The target is the DUF7344 domain-containing protein from Halopelagius.

Target sequence: MTTCGGDSPESEGPPLALDTVLEILSHHHRRDLFRLFREESTKVVDFERCVSHLVERERERTGQIPGPDHLRITLHHVHLPKLSHAGLVTYDESAETLRYHRDEGIEEWLGLIESEGDGE

Starting binder, a 93-residue minibinder: GRFEKLKELFNELIEAFKERFSDKNDEYYEYFEYKLRRYERKFEENPDDTEGIKEIVLQLIAFFFKFMDGFEDFDEFAEEFLEIFKKMLRIVE

Backbone model:
Amino acid sequence: MTTCGGDSPESEGPPLALDTVLEILSHHHRRDLFRLFREESTKVVDFERCVSHLVERERERTGQIPGPDHLRITLHHVHLPKLSHAGLVTYDESAETLRYHRDEGIEEWLGLIESEGDGE
Amino acid sequence: GRFEKLKELFNELIEAFKERFSDKNDEYYEYFEYKLRRYERKFEENPDDTEGIKEIVLQLIAFFFKFMDGFEDFDEFAEEFLEIFKKMLRIVE
Repeated sequence: MTTCGGDSPESEGPPLALDTVLEILSHHHRRDLFRLFREESTKVVDFERCVSHLVERERERTGQIPGPDHLRITLHHVHLPKLSHAGLVTYDESAETLRYHRDEGIEEWLGLIESEGDGE
Repeated sequence: GRFEKLKELFNELIEAFKERFSDKNDEYYEYFEYKLRRYERKFEENPDDTEGIKEIVLQLIAFFFKFMDGFEDFDEFAEEFLEIFKKMLRIVE
């Protein structure tokens, strides 16, 4: 299963600037994607698995099932470009998969947001 | 100075929230404003503690994202709030 010889060291790129980390995490769909990547045992996730995850998270948040075509459009045209430009995701068009490139700043801030005490 | 700029940004954050969400629930807005004012008071008490003020700003940002995480409409306006947060971070950096 592991790809031999070709993998770049994950920790060798420069860390993302704080401004970039906060911009990436400012949309709840992007936060949901990082939660999915954290749950998966591999760094590669099918695009449709991402869509299904977002649908389920929206159902949990709002009680309504969003139209998955809208989520496909925004994932393709809004979120993937932002994540790819930041070097956090590589999209393989032929396989229709996303590869997540872990960033310590993203993981630390997502953890901080999730661990913030009850605001009540 | 730095204190006055941060105070101005806290007010800007409150006004942005009020403009976008004030018709949702007065109690909800009041709680949010109370928390922002509480963070503001914390740095007023220790204005020379540069690292303490930075930590308060980071905690405010994390609270804001957590507080708004289940709030669907927030993402439509997130860029505005993010811009205010970036300004705060520049002041404390």

Every structure and every effect on binding reported here is computed; none has been measured.

The first mutant carries L82E, on the binder's fourth helix. It is inferior by the score, so the working design remains the starting binder. Leu82 rests against the target's Leu22 and Glu23. With glutamate there, the model no longer places the binder reliably, and no new contacts can be read. A likely reason is that a negative charge suits neither greasy Leu22 nor acidic Glu23.

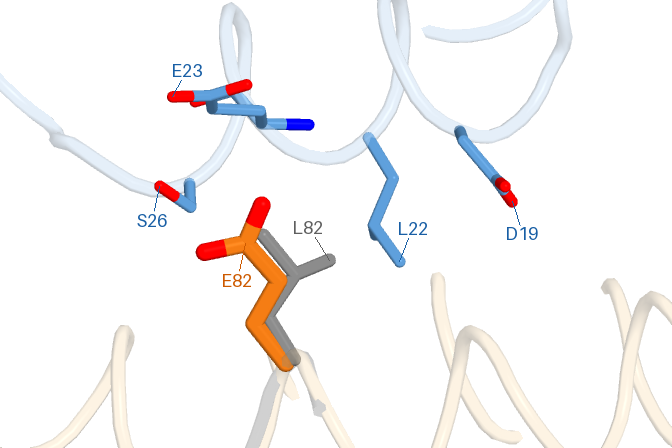
Close-up of L82E, with the old side chain in gray, the new one in orange and the target's residues, including Leu22 and Glu23, in blue. The close-ups each come from a single predicted structure, whose polar contacts are dashed; the text follows the consensus of the predictions, so the two can differ.

The next mutant combines L58K/F63I on helix 3 with F74Y on helix 4. The set is predicted to be tolerated, with no real change in rank, and is not carried forward. Leu58 lies on the target's Trp109; Lys58 keeps that contact, adds Leu112 and forms a salt bridge with Glu108. Ile63 still meets Glu116, as Phe63 did, and Tyr74 sits more firmly on Ser26 than Phe74. Elsewhere, the binder's Asp75 loses its packing against His27. The new charge pair at Glu108 may offset what is lost, but the mutations are not separated.

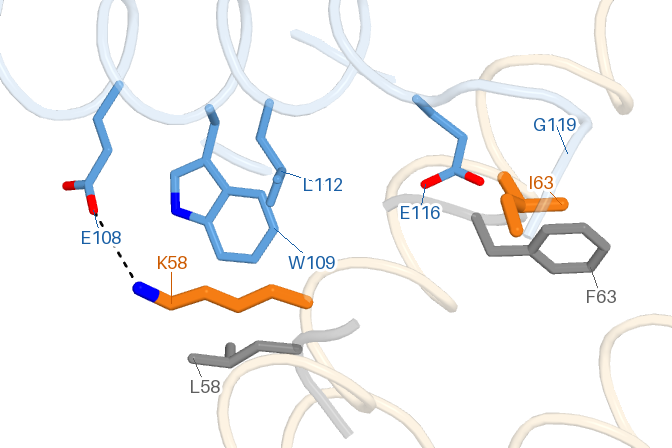
Close-up of L58K and F63I, with the target's Glu108, Trp109, Leu112, Glu116 and Gly119 drawn.

E72D shortens an acidic side chain on helix 4. The mutant ranks level with the working design, which stays unchanged. Glu72 makes only slight contact with the target's Arg61 and Thr62, and Asp72 makes no steady contact at all. The negative charge is kept and little contact was there to lose, which probably explains the flat result.

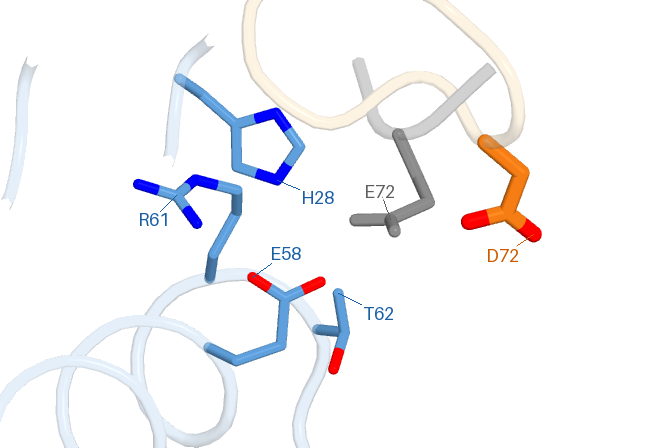
Close-up of E72D, with the target's His28, Glu58, Arg61 and Thr62 drawn.

Y31H is on helix 2, at the margin of the interface. It is expected neither to help nor to hurt, and the working design is kept. Tyr31 only grazes the target's Glu120, and His31 has no lasting partner. A side chain this loosely engaged seems to have little influence on the prediction.

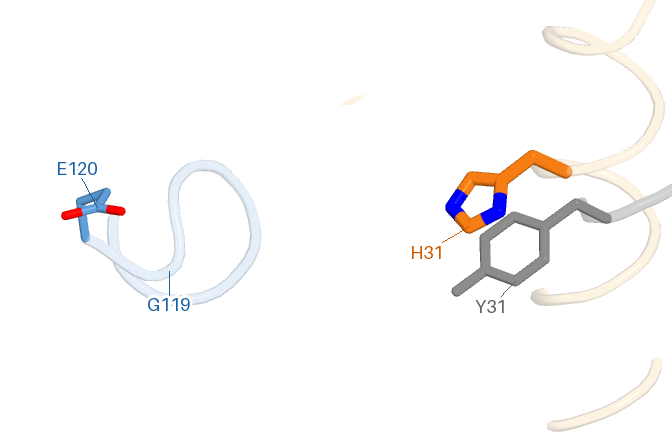
Close-up of Y31H, with the target's Gly119 and Glu120 drawn.

K66M replaces a charged side chain on helix 3 with a nonpolar one. The mutant is a poorer predicted binder and is set aside. Lys66 lies along the target's Ile113, a neighbor that methionine might be thought to suit, yet the model finds no dependable placement for the mutant. The contacts do not explain the drop.

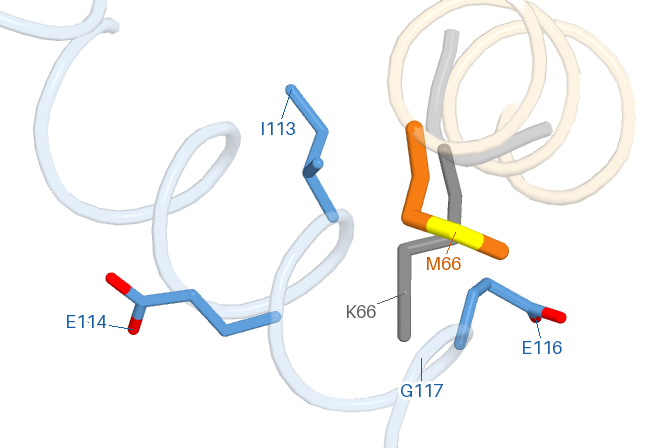
Close-up of K66M, with the target's Ile113, Glu114, Glu116 and Gly117 drawn.

Y31K/Q59R/D75P touches helices 2, 3 and 4 together. By the score it is neither superior nor inferior, and none of it is retained. The contacts nevertheless shift considerably. Asp75 packs against the target's His27 and His28, with hydrogen bonds to the side chain and backbone of His28; Pro75 has no steady contact. Lys31 has none either, and the binder's Lys66 loses Ile113. In exchange, Arg59 forms a salt bridge with Glu116, where Gln59 had only a light touch, while Leu89 reaches Trp109 and Arg90 pairs with Asp19. The new charge pairs plausibly compensate for the lost histidine contacts.

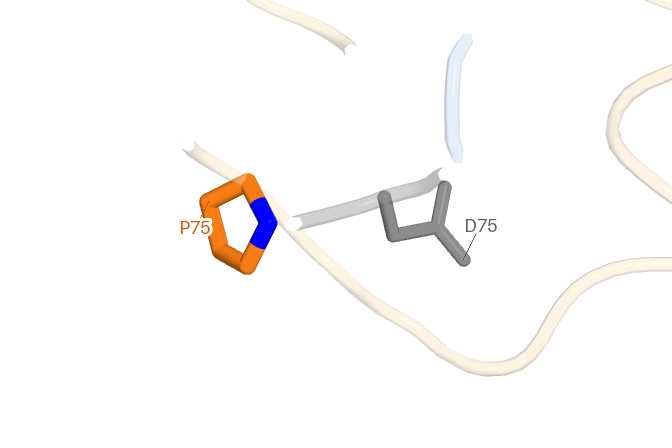
Close-up of D75P, with the old binder laid onto the new pose; no target residue is close enough to be drawn.

G70D/L82Q/K86H alters a loop position and two sites on helix 4. This mutant ranks far lower, and the working design stands. Gly70 only brushes the target's Arg61, but Leu82 covers Leu22 and Glu23, and Lys86 lies against Asp19. No trustworthy pose is available to show what replaces them. Polar glutamine is probably a poor partner for Leu22, in keeping with L82E, although the shares of the three mutations cannot be divided.

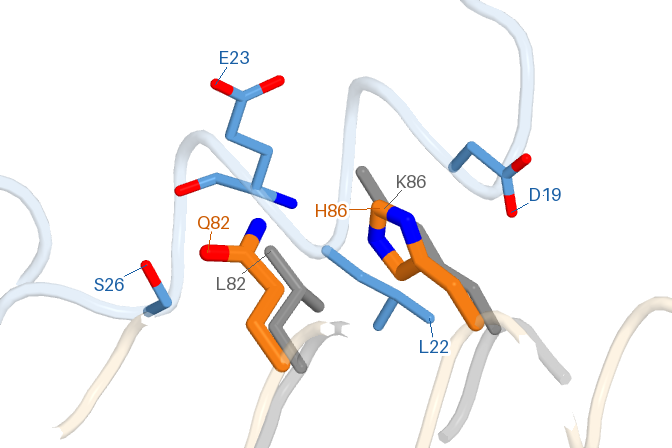
Close-up of L82Q and K86H, with the target's Asp19, Leu22, Glu23 and Ser26 drawn.

K66F/D69Y/D75P changes helix 3, the loop after it and the start of helix 4. The combination is predicted to be severely damaging and is dropped. Lys66 gives up its place on the target's Ile113, Asp69 its salt bridges with Arg31 and Arg35, and Asp75 its contacts with His27 and His28. The pose is too uncertain to show any replacements. Removing the negative charge that faces two arginines is a plausible cause. D75P also occurs in the earlier mutant that held level, so it need not be the main fault.

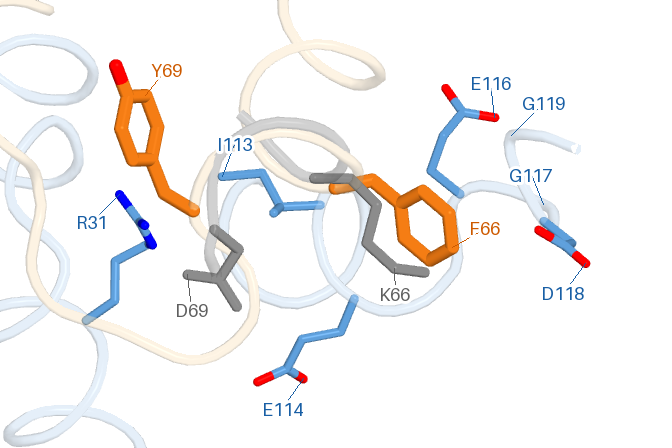
Close-up of K66F and D69Y, with the variant laid onto the earlier design's pose and the target's Arg31, Ile113, Glu114, Glu116, Gly117, Asp118 and Gly119 drawn.

L58V/A62E/D69W places two mutations on helix 3 and one in the loop. It is far inferior by the score, and the working design does not move. Leu58 and Ala62 both pack against the target's Trp109, with Ala62 also meeting Leu112, while Asp69 pairs with Arg31 and Arg35. The mutant has no pose firm enough to interpret. Tryptophan cannot supply the charge that Asp69 offers the arginines, which may account for part of the loss; the other two mutations may contribute as well.

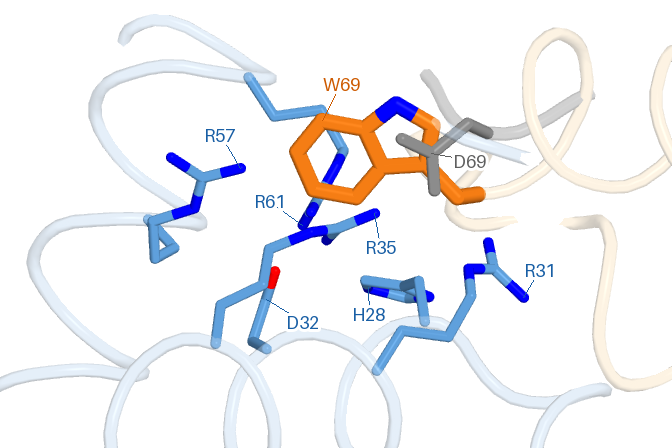
Close-up of D69W, with the variant laid onto the earlier design's pose and the target's His28, Arg31, Asp32, Arg35, Arg57 and Arg61 drawn.

L89M exchanges one nonpolar side chain for another near the end of helix 4. The mutant ranks higher and becomes the working design. Met89 keeps the contact that Leu89 has with the target's Leu18, and the neighboring Arg90 now forms a salt bridge with Asp19. That pairing of opposite charges may contribute to the gain, though the same bridge appears in the Y31K/Q59R/D75P mutant without raising its rank.

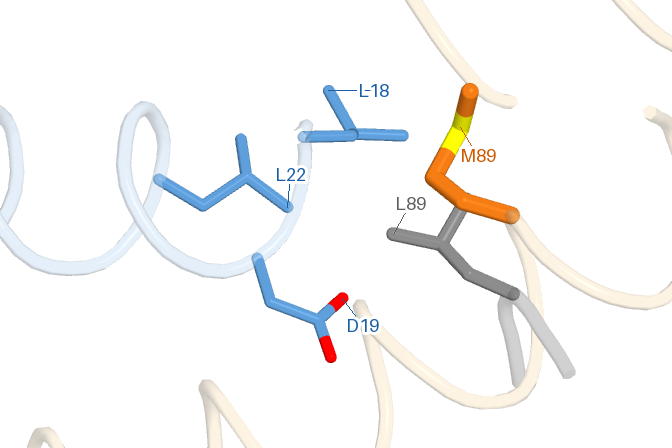
Close-up of L89M, with the target's Leu18, Asp19 and Leu22 drawn.

Y31D/R90N/E93R is built on the L89M design and spans helix 2 and the binder's C-terminal end. It is expected to hurt, and the working design is kept. Tyr31 has no steady partner here, and Glu93 only skims the target's Leu18, so the one substantial contact at stake is the salt bridge from Arg90 to Asp19. Asparagine carries no charge to maintain it, which is the likeliest reason for the decline. No reliable pose exists to confirm this.

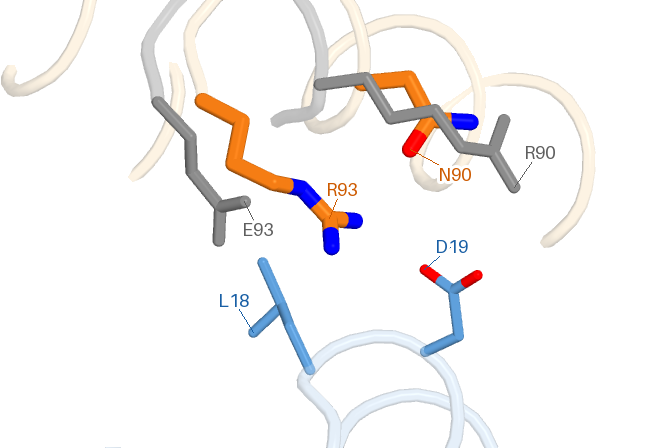
Close-up of R90N and E93R, with the target's Leu18 and Asp19 drawn.

Q59K/K66A/D69E modifies two positions on helix 3 and the loop beyond. Together the mutations are predicted to be advantageous, and all three join L89M in the working design. Lys59 packs against the target's Glu116, which Gln59 hardly met. Ala66 surrenders a hydrogen bond to the backbone of Glu114 and a salt bridge with Asp118, keeping only light contact with Ile113 and Gly117. Glu69 bridges to Arg31, Arg35 and Arg61, where Asp69 had only Arg31, and it also touches His28, despite sitting near the like charge of Asp32. Phe65 and Phe74 lose their contacts with Leu22 and Ser26. The longer acidic side chain, reaching more of the arginines, is a reasonable explanation, but no single mutation can be credited.

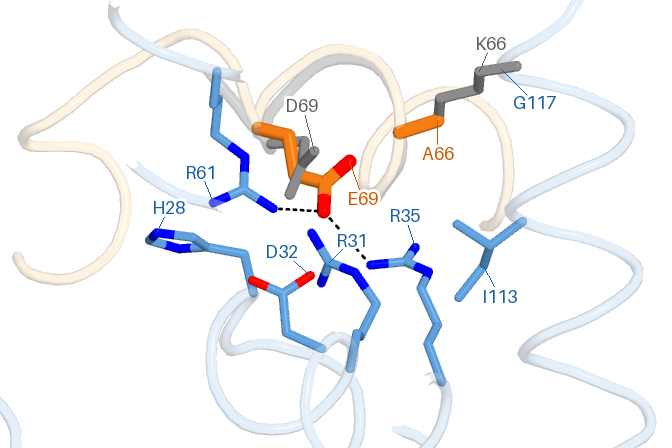
Close-up of K66A and D69E, with the target's His28, Arg31, Asp32, Arg35, Arg61, Ile113 and Gly117 drawn.

E69W/D75N/L82V tests the loop and helix 4 in the new background. The mutant is a much poorer predicted binder and is discarded. At stake are Glu69's salt bridges with the target's three arginines, Asp75's hydrogen bond and packing with His27, and Leu82's contact with Leu22 and Glu23. The model cannot settle on a pose. Loss of the negative charge at position 69 is again a plausible contributor, with the effects of the other two mutations unresolved.

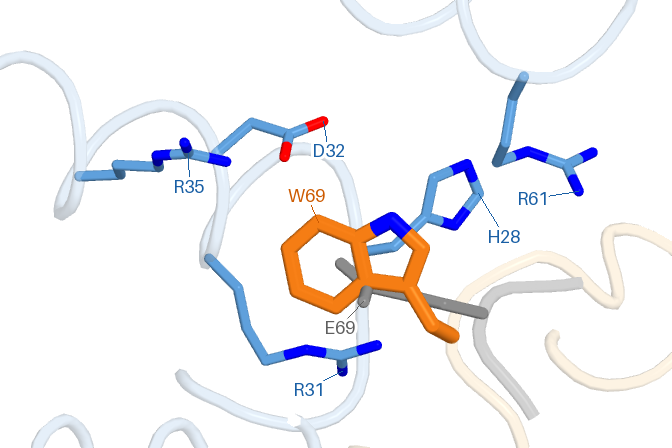
Close-up of E69W, with the target's His28, Arg31, Asp32, Arg35 and Arg61 drawn.

Y34R/K59R/F63L covers helix 2 and helix 3. It ranks lower, leaving the working design in place. Oddly, the contacts around the target's Glu116 look richer. Arg59 keeps the packing of Lys59 and adds a salt bridge, Leu63 packs more fully than Phe63, and the binder's Lys35 gains a salt bridge to the same glutamate. Position 34 has no steady contact before or after. Nothing in these contacts accounts for the lower rank.

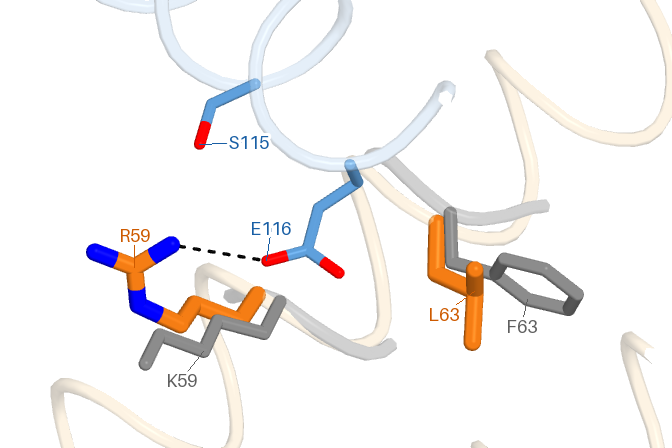
Close-up of K59R and F63L, with the target's Ser115 and Glu116 drawn.

A66L/L82N/R90E enlarges a side chain on helix 3 and alters two on helix 4. The mutant is predicted to be strongly damaging and goes no further. Leu66 does gain packing on the target's Ile113 and Glu116. Asn82, however, keeps Leu22 but loses Glu23, and Glu90 no longer has the salt bridge that Arg90 makes with Asp19. Setting an acidic side chain opposite an acidic residue probably hurts, although this mutant cannot separate that from the other changes.

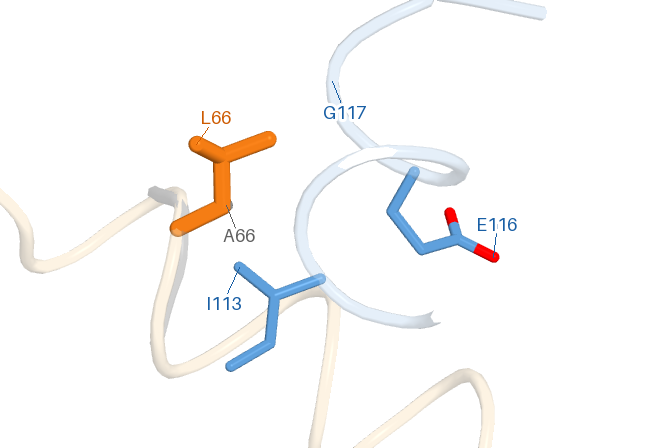
Close-up of A66L, with the target's Ile113, Glu116 and Gly117 drawn.

F63L is now taken alone on helix 3. By itself it is far inferior by the score, and Phe63 stays in the working design. Leu63 packs on the target's Glu116 more fully than Phe63 does, and the binder's Asp75 gains a hydrogen bond to His28. Against that, Phe65 loses a backbone hydrogen bond to Arg31, and Glu69 loses its packing on His28. These small exchanges seem insufficient to explain so large a fall.

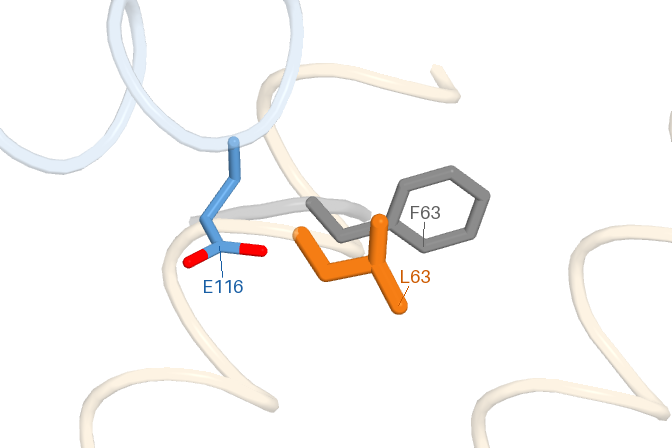
Close-up of F63L, with the target's Glu116 drawn.

Y31K returns to the helix 2 margin as a single mutation. It is predicted to be tolerated, ranking about even with the working design, and is not adopted. Neither Tyr31 nor Lys31 has a steady partner on the target, so an exchange here probably has little to disturb.

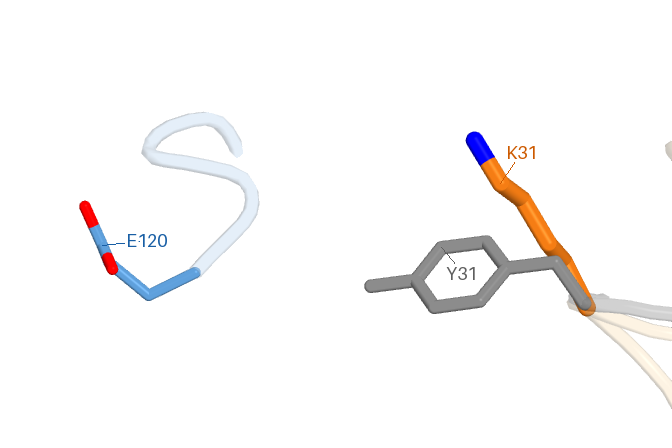
Close-up of Y31K, with the target's Glu120 drawn.

A62G/F63L/F65H alters three positions close together on helix 3. The mutant ranks far below the working design, which is retained. Ala62 packs on the target's Leu112, Ile113 and Glu116; Phe63 has slight contact with Glu116; Phe65 covers Ser26 and Ile113, and its backbone hydrogen bonds to Arg31. No credible pose shows what survives. F63L alone already brings a large predicted loss, so the shares of glycine and histidine remain unknown.

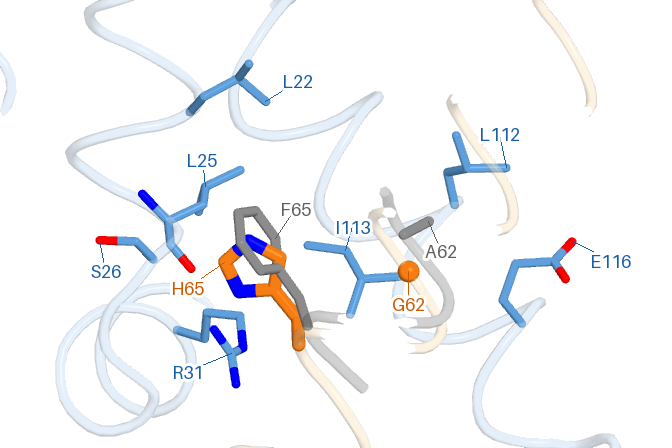
Close-up of A62G and F65H, with the variant laid onto the earlier design's pose and the target's Leu22, Leu25, Ser26, Arg31, Leu112, Ile113 and Glu116 drawn.

E40I/L58M/F65Y joins one mutation on helix 2 to two on helix 3. It is a better predicted binder, and all three mutations enter the working design. Position 40 has no steady contact with either side chain. Met58 stays on the target's Trp109 and adds Leu112. Tyr65 keeps Ser26, Ile113 and the backbone hydrogen bond to Arg31, while also packing on Leu25 and forming a side-chain hydrogen bond to the backbone of Leu22. Met89 gains Trp109 as well. Tyrosine's added polar group, on a ring that still packs, may explain part of the gain, but the three mutations are not isolated.

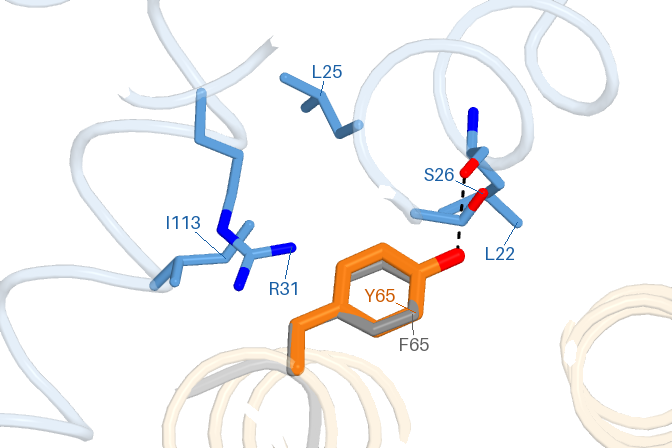
Close-up of F65Y, with the target's Leu22, Leu25, Ser26, Arg31 and Ile113 drawn.

This last mutant is the best design overall and is predicted to be far superior to the starting binder. It carries E40I/L58M/Q59K/F65Y/K66A/D69E/L89M.

Final design: GRFEKLKELFNELIEAFKERFSDKNDEYYEYFEYKLRRYIRKFEENPDDTEGIKEIVMKLIAFFYAFMEGFEDFDEFAEEFLEIFKKMMRIVE

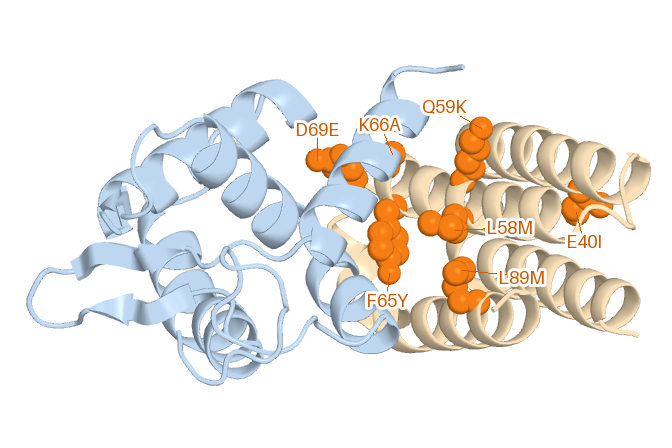
The whole final complex, with the target in pale blue, the binder in pale orange and the side chains that differ from the start shown as orange spheres.

The predictions favor a binder that matches three kinds of surface on this target. The first is nonpolar, formed by Leu18, Leu22, Leu25, Trp109, Leu112 and Ile113. Binder positions 58, 61, 62, 65, 82 and 89 cover it. Leucine is the safest choice at 82: glutamate alone lowers the rank, and glutamine, asparagine and valine all occur in mutants that fall far. Methionine is favored at 89, where it was tested alone, and perhaps at 58, where it came in a successful group. An aromatic side chain suits 65, with tyrosine part of the best design. Alanine is the prudent choice at 62, since glutamate and glycine appear only in strongly disfavored combinations. Ile61, on Trp109, was never varied.

The second surface is basic: Arg31, Arg35 and Arg61. It calls for an acidic side chain at position 69, with glutamate apparently preferable to aspartate. Every mutant that puts tyrosine or tryptophan there ranks far lower, though always alongside other mutations.

The third is acidic. Lys59 meets Glu116, while Lys86 and Arg90 face Asp19, so positive side chains are the sensible choice at these positions. Losing Arg90's charge accompanies a decline in both mutants that try it, but never in isolation.

Some positions call for caution. Phe63 should stay, because leucine alone is predicted to be very damaging even though its contact with Glu116 improves; isoleucine was tolerated only within a group in the starting background. At 66, alanine belongs to a successful set, whereas methionine alone hurts and phenylalanine and leucine appear in poor combinations, so a bulky nonpolar side chain is best avoided. Position 75 remains unsettled, since proline appears in both a neutral and a strongly disfavored mutant. Position 31 is permissive toward histidine and lysine, and 72 accepts aspartate. Finally, added contacts alone are a weak guide here: several mutants gain them and still rank lower.